# Substitutions in a minibinder against a Methanocella DUF2124 protein

The surface covered by this binder is a largely nonpolar patch on a DUF2124 domain-containing protein from Methanocella. Helices supply leucine and phenylalanine side chains at its centre, while strands, loops and some charged residues form the rim.

Target sequence: MYKVVETTKGLSPLLKTFKAQMAALGMQRAHKIVFLGSAGTCVPFIELFAYTIRNDHVEMFLVPDAILEETRSVWHVPGIGMQAGGAADPHGADFVIVLGGLSMPGSKVDAAGTAERIKAILKPGGKVMGICFMSMFEKAGWYGKVPFDVVIDANIDPIQVQKFEP

The binder is a helical miniprotein of 86 residues that meets the target with helices 1 and 3.

Starting sequence: GYDRYFVEVLSFYIWQFLLQQGYPNAQEIVDAARGKIEKFGKKYVKSIEEAFDLTTRAFDKVKDYVRKNGAEKLADVMDDLLAQIQ

Folding the sequences together gives this model.
């Protein structure tokens, strides 16, 4: 069952909420962070979320449309922001971050396919975070299909943090 | 530059809001306004913090406008709305 454990407002608190939740889930130096999102709509948001943890000494990766073969590294380019780099391997992830654009109509993957990819790349004991806008995961019926440990749901006002409780 | 975050986030928020308000042509409306959004972003957005602050304020203006007037002329008035937050 997913329960609202935090409510905030505004766009800037979304980024702060993400960073706080990564810390609460136990993110540490040298951890591998893999973002799954649609190539068209999610990438700017992935770059913003990656920016908030740019100084935490973690390795970050982006998987457009959840197509594992298209994985790119993500790194900070001063003056520009976070950018996709060269081809990379998403396996062995300590965290998988799933963006809500994957649950929208026209996405190249469904909930079952997303869960399958998470299973393939997440290390034992790894954590899964969802980040969506306007309740996309709930509306698409992804709760119970994708093994989210926490979901940040940004209805713009309010922003909610939802935690899985067994 | 950081202005691209303003452009992409604001465009996405307007798009989603218009869909929720019942405009099936939401993408066309946003596309028509995009040049004005880009122009504003290049001129005023110099940091991620400014991108978020200005996105929030711009989106509030767009929501107020659309609720009062509908979205049909949103692209036409976009410069006027953005001028109110600079």
């Amino acid at each position: 069952m997913y329960k609202v454990v935090e409510t905030t407002k505004g766009l800037s608190p979304l980024l702060k909420t993400f960073k706080a939740q990564m810390a609460a889930l136990g993110m540490q130096r040298a951890h591998k962070i893999v973002f799954l999102g649609s190539a068209g709509t999610c990438v700017p948001f992935i770059e913003l979320f990656a920016y908030t943890i740019r100084n935490d000494h973690v390795e970050m990766f982006l998987v457009p449309d959840a197509i594992l073969e298209e994985t790119r590294s993500v790194w900070h380019v001063p003056g520009i922001g976070m950018q996709a780099g060269g081809a990379a391997d998403p396996h062995g992830a300590d965290f998988v971050i799933v963006l809500g654009g994957l649950s929208m109509p026209g996405s190249k993957v469904d909930a079952a396919g997303t869960a399958e990819r998470i299973k393939a790349i997440l290390k034992p004991g790894g954590k899964v975070m969802g980040i969506c806008f306007m309740s996309m995961f709930e509306k698409a019926g992804w709760y119970g299909k994708v093994p989210f440990d926490v979901v940040i749901d940004a209805n713009i006002d309010p922003i909610q943090v939802q935690k899985f409780e067994p | 530059g950081y202005d691209r975050y303003f452009v992409e986030v604001l465009s996405f928020y307007i798009w989603q809001f218009l869909l929720q308000q019942g405009y099936p042509n939401a993408q066309e409306i946003v596309d028509a306004a995009r040049g004005k959004i880009e122009k504003f972003g290049k001129k005023y957005v110099k940091s991620i913090e400014e991108a978020f602050d200005l996105t929030t304020r711009a989106f509030d203006k767009v929501k107020d406008y659309v609720r009062k007037n509908g979205a049909e002329k949103l692209a036409d008035v976009m410069d006027d709305l953005l001028a109110q937050i600079q």

The structures and binding effects described here may be plausible, but all are computed and none is measured. Each round alters the parent, meaning the best design so far, and is judged against it.

## Helix 3 and positions outside the contact surface

Round 1 makes Phe52Val/Phe59Met in helix 3, and the result is expected to be a stronger binder. Binder Phe52 lies against target Leu11, Ser12, Leu15 and Leu48; valine keeps these neighbours except Leu48. Met59 gives up the contact that Phe59 makes with target Ile156. In helix 1, Arg4 and Tyr5 gain hydrogen bonds to the backbone of target Met82. Removing bulk may let the binder settle differently, though neither substitution can be credited alone. Both are carried forward.

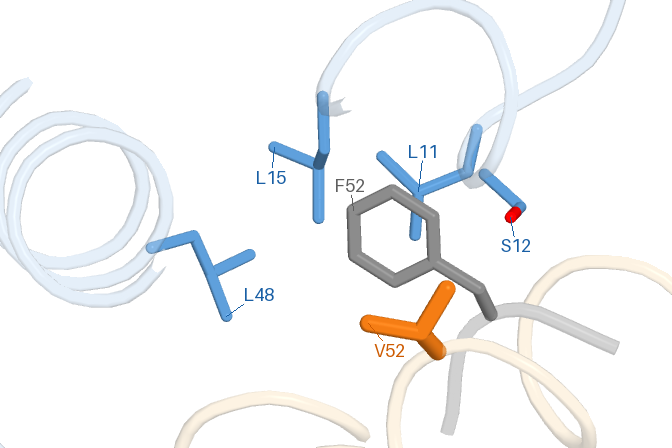
Phe52Val beside target Leu11, Ser12, Leu15 and Leu48, with the old side chain gray, the new one orange and target residues blue. Throughout, dashed lines are the polar contacts of just the one model drawn; only those that persist from model to model count as bonds in the text.

In round 2, Gly35Glu is expected to leave affinity about the same. The position is in helix 2, and neither residue makes lasting contact with the target. Glutamate generally suits a helix better than glycine does, but no benefit shows here, so the parent keeps Gly35.

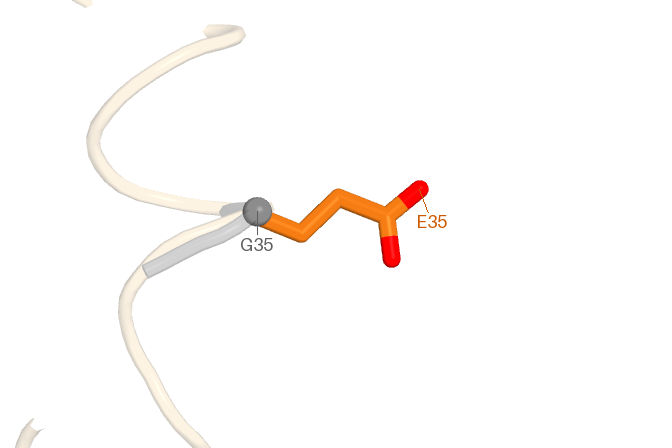
Gly35Glu, with no target residue near enough to be drawn.

Leu19Met, in round 3, is superior by the score and joins the parent. Neither side chain at this helix 1 position holds a steady contact with the target, so the contacts do not explain the gain.

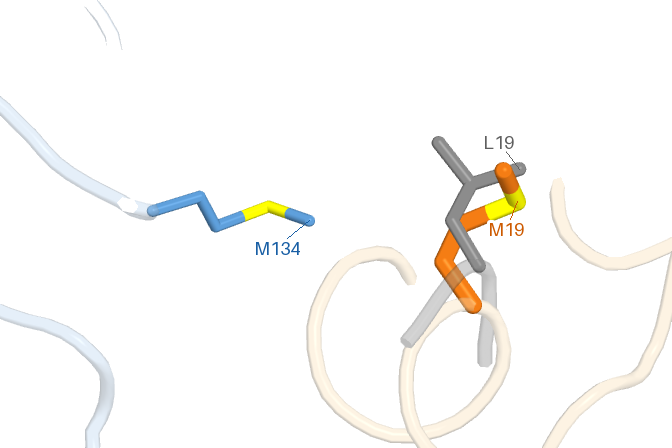
Leu19Met, shown with target Met134.

## The nonpolar centre and its edge at target Tyr51

Round 4 combines Tyr13Phe/Lys63Met, which is expected to reduce affinity. In helix 1, Phe13 keeps the tyrosine's contacts with target Leu11, Phe45 and Phe133 and adds Ile156. In helix 3, Met63 loses the salt bridge that lysine forms with target Asp157. The cost could lie in the missing hydroxyl, the missing charge pair or both. The pair is not kept.

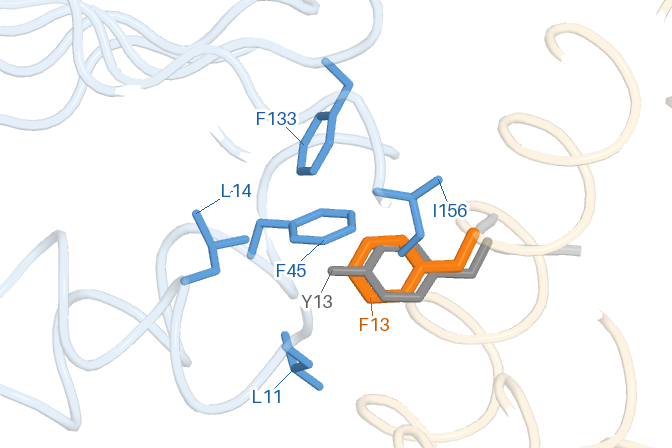
Tyr13Phe among target Leu11, Leu14, Phe45, Phe133 and Ile156.

With Val9Met/Trp15Tyr, the round 5 design is expected to be a much weaker binder, and the parent stands. Both positions are in helix 1. Val9 rests on target Leu11 and Phe45, whereas the longer methionine exchanges Phe45 for Leu48. Tyr15 loses the tryptophan's contact with target Met134. A poorer fit at the centre and a smaller ring at the rim are both plausible causes, and this round cannot separate them.

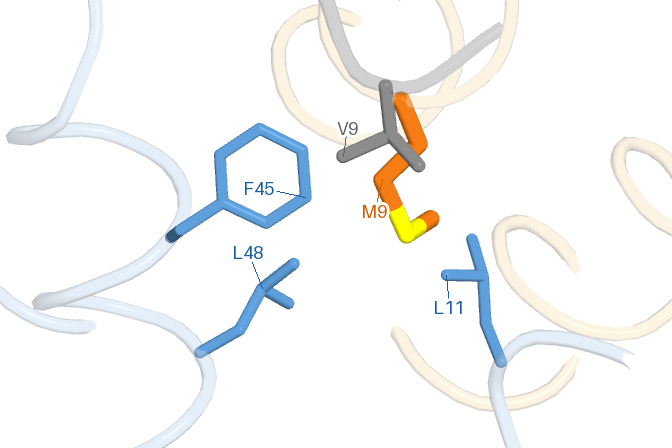
Val9Met with target Leu11, Phe45 and Leu48.

Round 6, Ile48Leu in helix 3, is far inferior by the score and is dropped. Binder Ile48 touches target Tyr51; leucine does too, and also reaches the target's own Leu48. Meanwhile binder Glu49 loses its contact with Tyr51, and binder Arg4 its hydrogen bond to the target Met82 backbone. Leucine and isoleucine are isomers, so shape is the likely cause: branching farther from the backbone may put bulk where the target has little room.

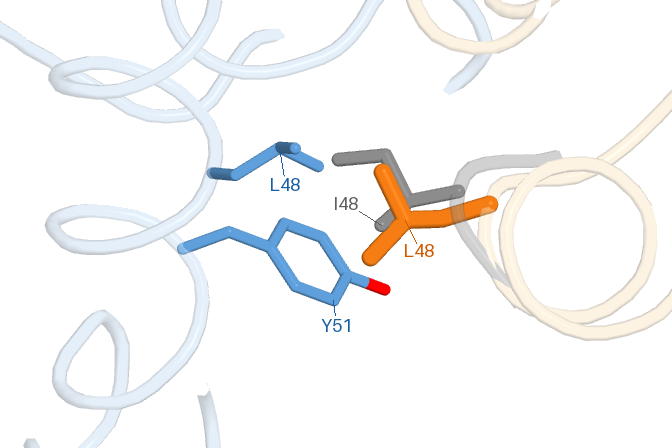
Binder Ile48Leu facing target Leu48 and Tyr51.

Tyr13Leu/Ala33Ile is expected to reduce affinity in round 7. Binder Leu13 touches only target Ile156, leaving the Leu11, Phe45 and Phe133 cluster that tyrosine covers. Position 33, in helix 2, has no stable target contact before or after. The lost aromatic ring is the more visible explanation, although Ile33 could also disturb the binder's fold. Neither substitution is retained.

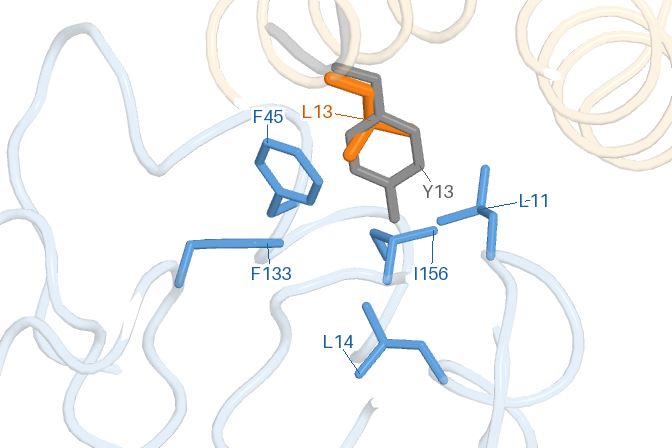
Tyr13Leu with target Leu11, Leu14, Phe45, Phe133 and Ile156.

Round 8 makes Ile48Val, which is expected to enhance affinity and is carried forward. Valine preserves the contact with target Tyr51 and keeps isoleucine's branching next to the backbone, with one carbon fewer. Together with round 6, this suggests that the site prefers a compact, beta-branched residue. The hydrogen bond from binder Arg4 to target Met82 disappears here too, so its loss alone cannot account for the leucine result.

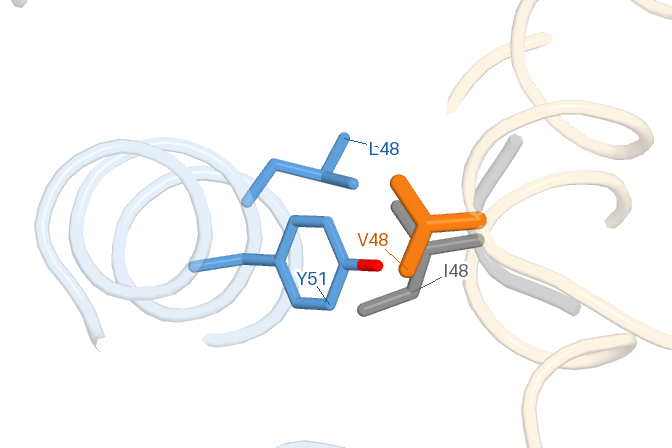
Binder Ile48Val facing target Leu48 and Tyr51.

## Polar contacts at the rim and the target's phenylalanines

In round 9, Thr56Asp is about level with the parent by the score. Threonine in this helix 3 position only grazes target Leu11. Aspartate sits against target Gly10 and Leu11 and hydrogen bonds to the backbone of Leu11 and Ser12. These residues begin a helix, where exposed amide groups suit a carboxylate. The cost of stripping water from the charge may offset the new bonds, and the parent is unchanged.

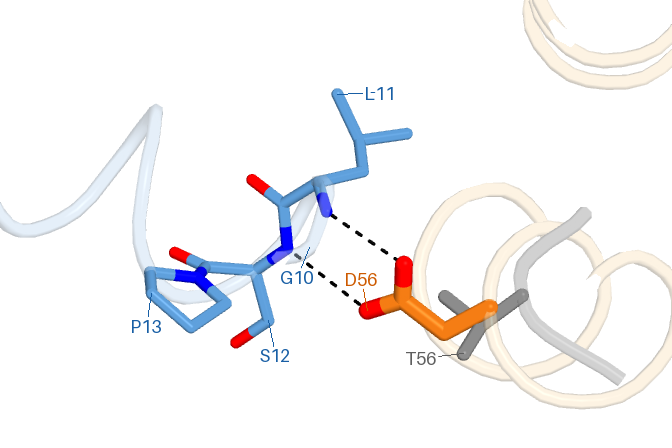
Thr56Asp beside target Gly10, Leu11, Ser12 and Pro13.

Round 10 introduces Tyr2Glu, and the design is expected to be a weaker binder. At the start of helix 1, Tyr2 lies along target Gly79, Ile80 and Gly81 and hydrogen bonds to His76 and the Gly79 backbone. Glutamate still touches Gly79 and Ile80 but loses those bonds. Either the lost contacts or the new negative charge could be responsible on this evidence. Tyr2 stays.

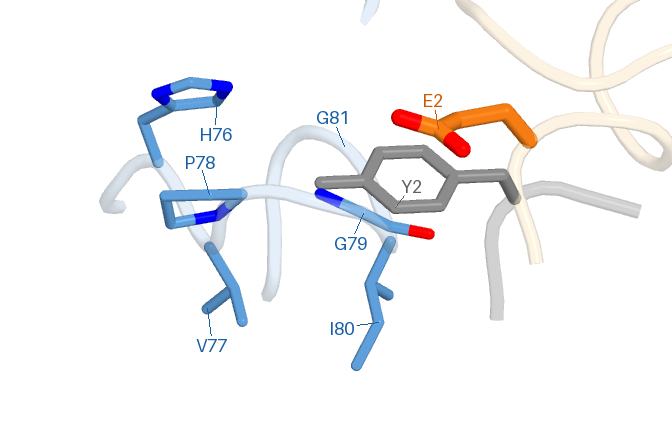
Tyr2Glu along the target segment from His76 to Gly81.

Phe12Tyr, in round 11, is expected to reduce affinity sharply and is set aside. Both rings reach from helix 1 to target Phe45 and Phe133, so the contacts alone do not explain so large an effect. A reasonable inference is that the added hydroxyl enters a nonpolar site where it sheds water without finding a hydrogen-bond partner.

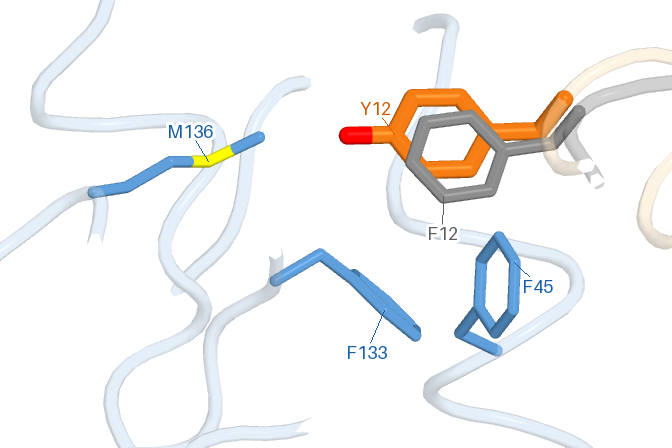
Phe12Tyr with target Phe45, Phe133 and Met136.

Round 12 pairs Thr56Asp/Lys63Met and is superior by the score, becoming the parent. Asp56 again bonds to the backbone of target Leu11 and Ser12. Binder Lys63 here lies against target Ile156, without the salt bridge seen in round 4, and methionine keeps that contact with an uncharged side chain that may suit it better. Since Thr56Asp alone makes little difference to the same parent, Met63 appears to help when Asp56 is present. Whether it would help alone is untested.

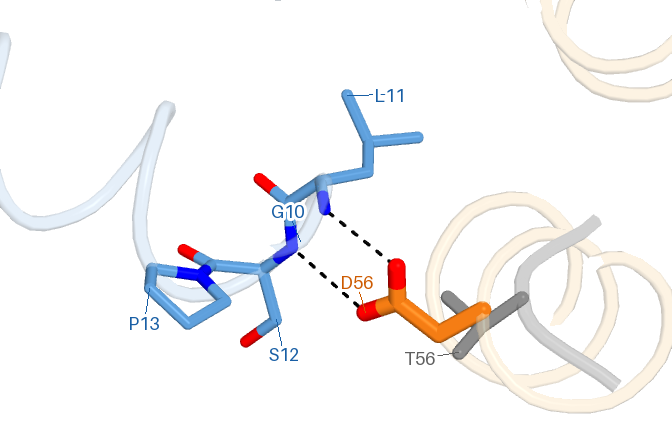
Thr56Asp with the target stretch from Gly10 to Pro13.

## Around target Leu11 and Leu48

Val9Tyr makes the round 13 design inferior by the score, so valine remains. Tyrosine keeps the contacts with target Leu11 and Phe45, adds Pro44 and Leu48, and hydrogen bonds to the Pro44 backbone. However, binder Tyr5 loses its place against target Leu48. The large ring probably crowds its neighbour, which agrees with the result for the pair containing Met9. More contacts need not mean a better fit.

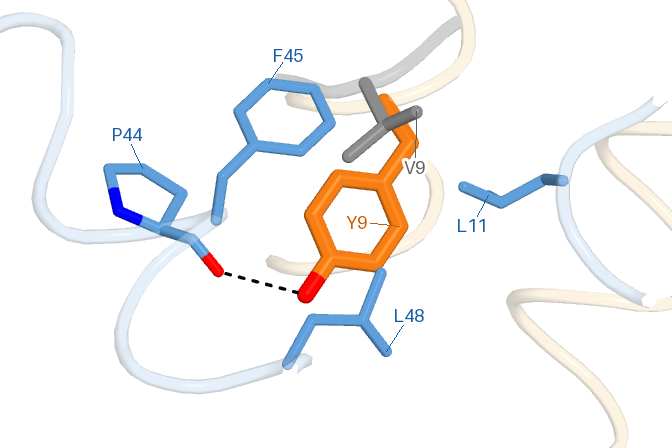
Val9Tyr among target Leu11, Pro44, Phe45 and Leu48.

In round 14, Val52Met is expected to reduce affinity and is not adopted. Methionine retains target Leu11 and Leu15 but trades Ser12 for Leu48, which the original Phe52 also touches. Binder Glu49 again loses contact with target Tyr51. A longer side chain here may hold helix 3 away from its preferred position.

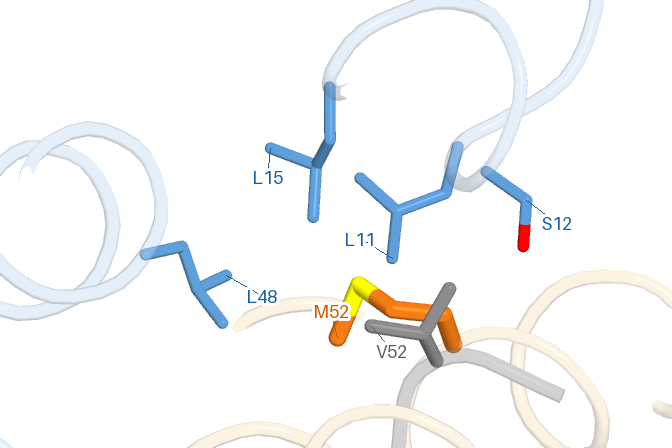
Val52Met with target Leu11, Ser12, Leu15 and Leu48.

## The target loops along helix 1

Round 15, Gln16Met/Thr55Ile, is expected to give a binder of similar strength. In helix 1, Met16 keeps the glutamine's contacts with target Met134 and Ile156 and adds Phe133. In helix 3, Ile55 touches target Leu11 as threonine does, while binder Val9 loses its contact with that leucine. The extra nonpolar surface brings no net gain, and the parent stands.

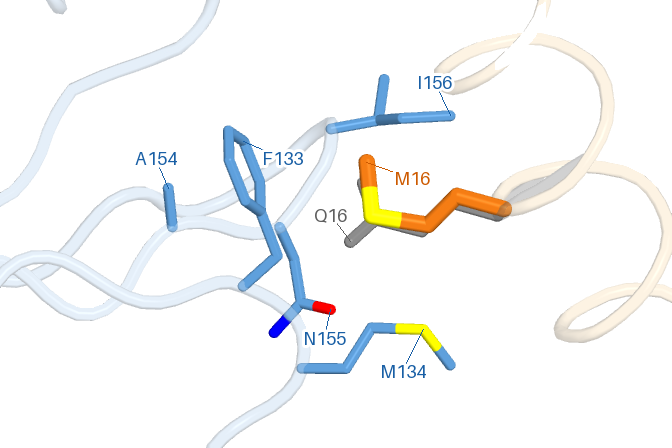
Gln16Met near target Phe133, Met134, Ala154, Asn155 and Ile156.

Tyr2Asn, in round 16, is comparable to the parent by the score and is not carried forward. Asparagine only brushes target Gly79 and Ile80 and lacks the tyrosine's hydrogen bonds, while binder Glu49 gains a salt bridge to target Arg54 that may compensate. Because the Tyr2 contacts can be lost without a clear penalty, negative charge becomes the likelier explanation for round 10.

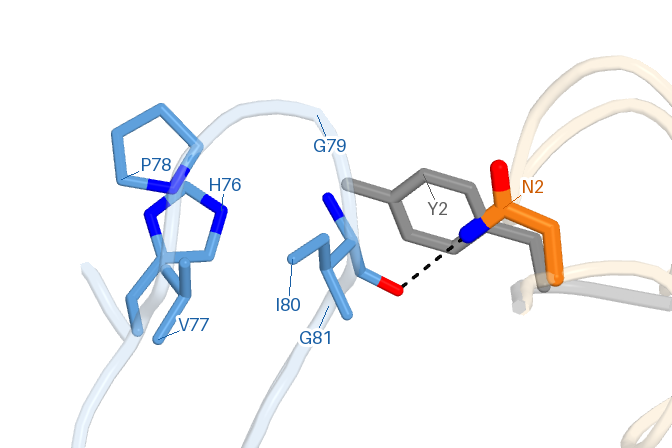
Tyr2Asn along the target segment from His76 to Gly81.

With Phe12Leu, round 17 is expected to yield a weaker binder, and Phe12 is retained. Leucine still meets target Phe45 but no longer reaches Phe133. Read alongside Phe12Tyr, this suggests that the site needs a side chain both large enough to span the target rings and free of a polar tip.

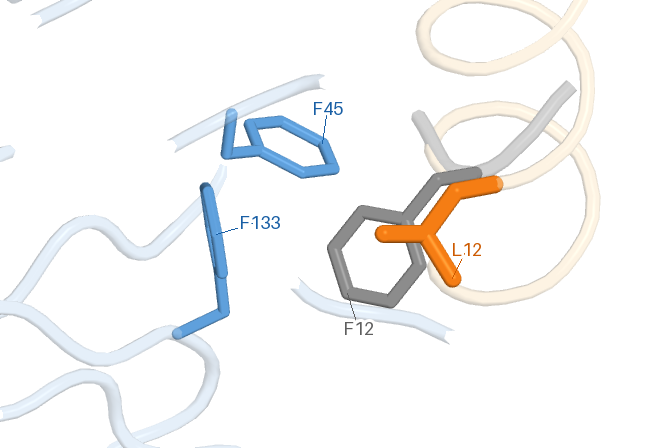
Phe12Leu with target Phe45 and Phe133.

Round 18 makes Gln20Lys/Gln21Glu, with little change expected in affinity. Binder Gln20 hydrogen bonds to target Asn155, whereas lysine makes only glancing contact with Asn155 and Asp157, forming no salt bridge. Position 21 has no persistent target contact in either form. This end of helix 1 seems tolerant of polar exchanges, and the parent keeps both glutamines.

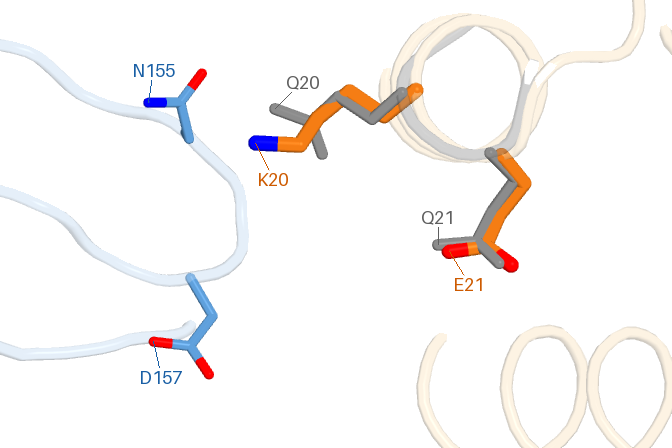
Gln20Lys/Gln21Glu with target Asn155 and Asp157.

## The whole interface

The best design overall is the parent formed in round 12. It carries Leu19Met/Ile48Val/Phe52Val/Thr56Asp/Phe59Met/Lys63Met and is expected to be a much stronger binder than the starting design, with an interface that is confidently predicted.

Final sequence: GYDRYFVEVLSFYIWQFLMQQGYPNAQEIVDAARGKIEKFGKKYVKSVEEAVDLTDRAMDKVMDYVRKNGAEKLADVMDDLLAQIQ

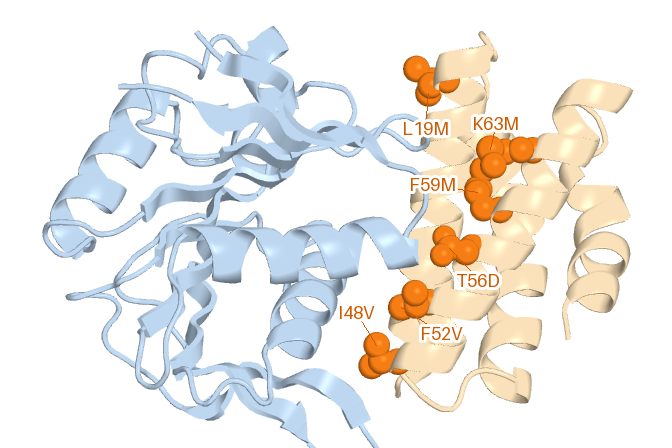
The final complex, with the target pale blue, the binder pale orange and side chains that differ from the start as orange spheres.

On helix 1, the predictions favor a small nonpolar residue at position 9, phenylalanine at 12 and probably tyrosine at 13, together covering target Leu11, Phe45, Phe133 and Ile156. The evidence for Tyr13, as for Trp15 against target Met134, comes only from paired substitutions. Binder Arg4 and Tyr5 engage target Glu47 and the Met82 backbone, though neither is varied. Met19 is favored without an evident contact.

On helix 3, they favor compact valines at 48 and 52, facing target Tyr51 and the helix bearing Leu11 and Leu15. They also favor Asp56 at the start of that target helix in combination with Met63 against target Ile156.

The predictions argue against glutamate at binder position 2, against a hydroxyl or a smaller aliphatic side chain at 12, and against side chains at 9, 48 or 52 that extend toward target Leu48. On this surface they favor a close match of shape over added bulk or additional contacts.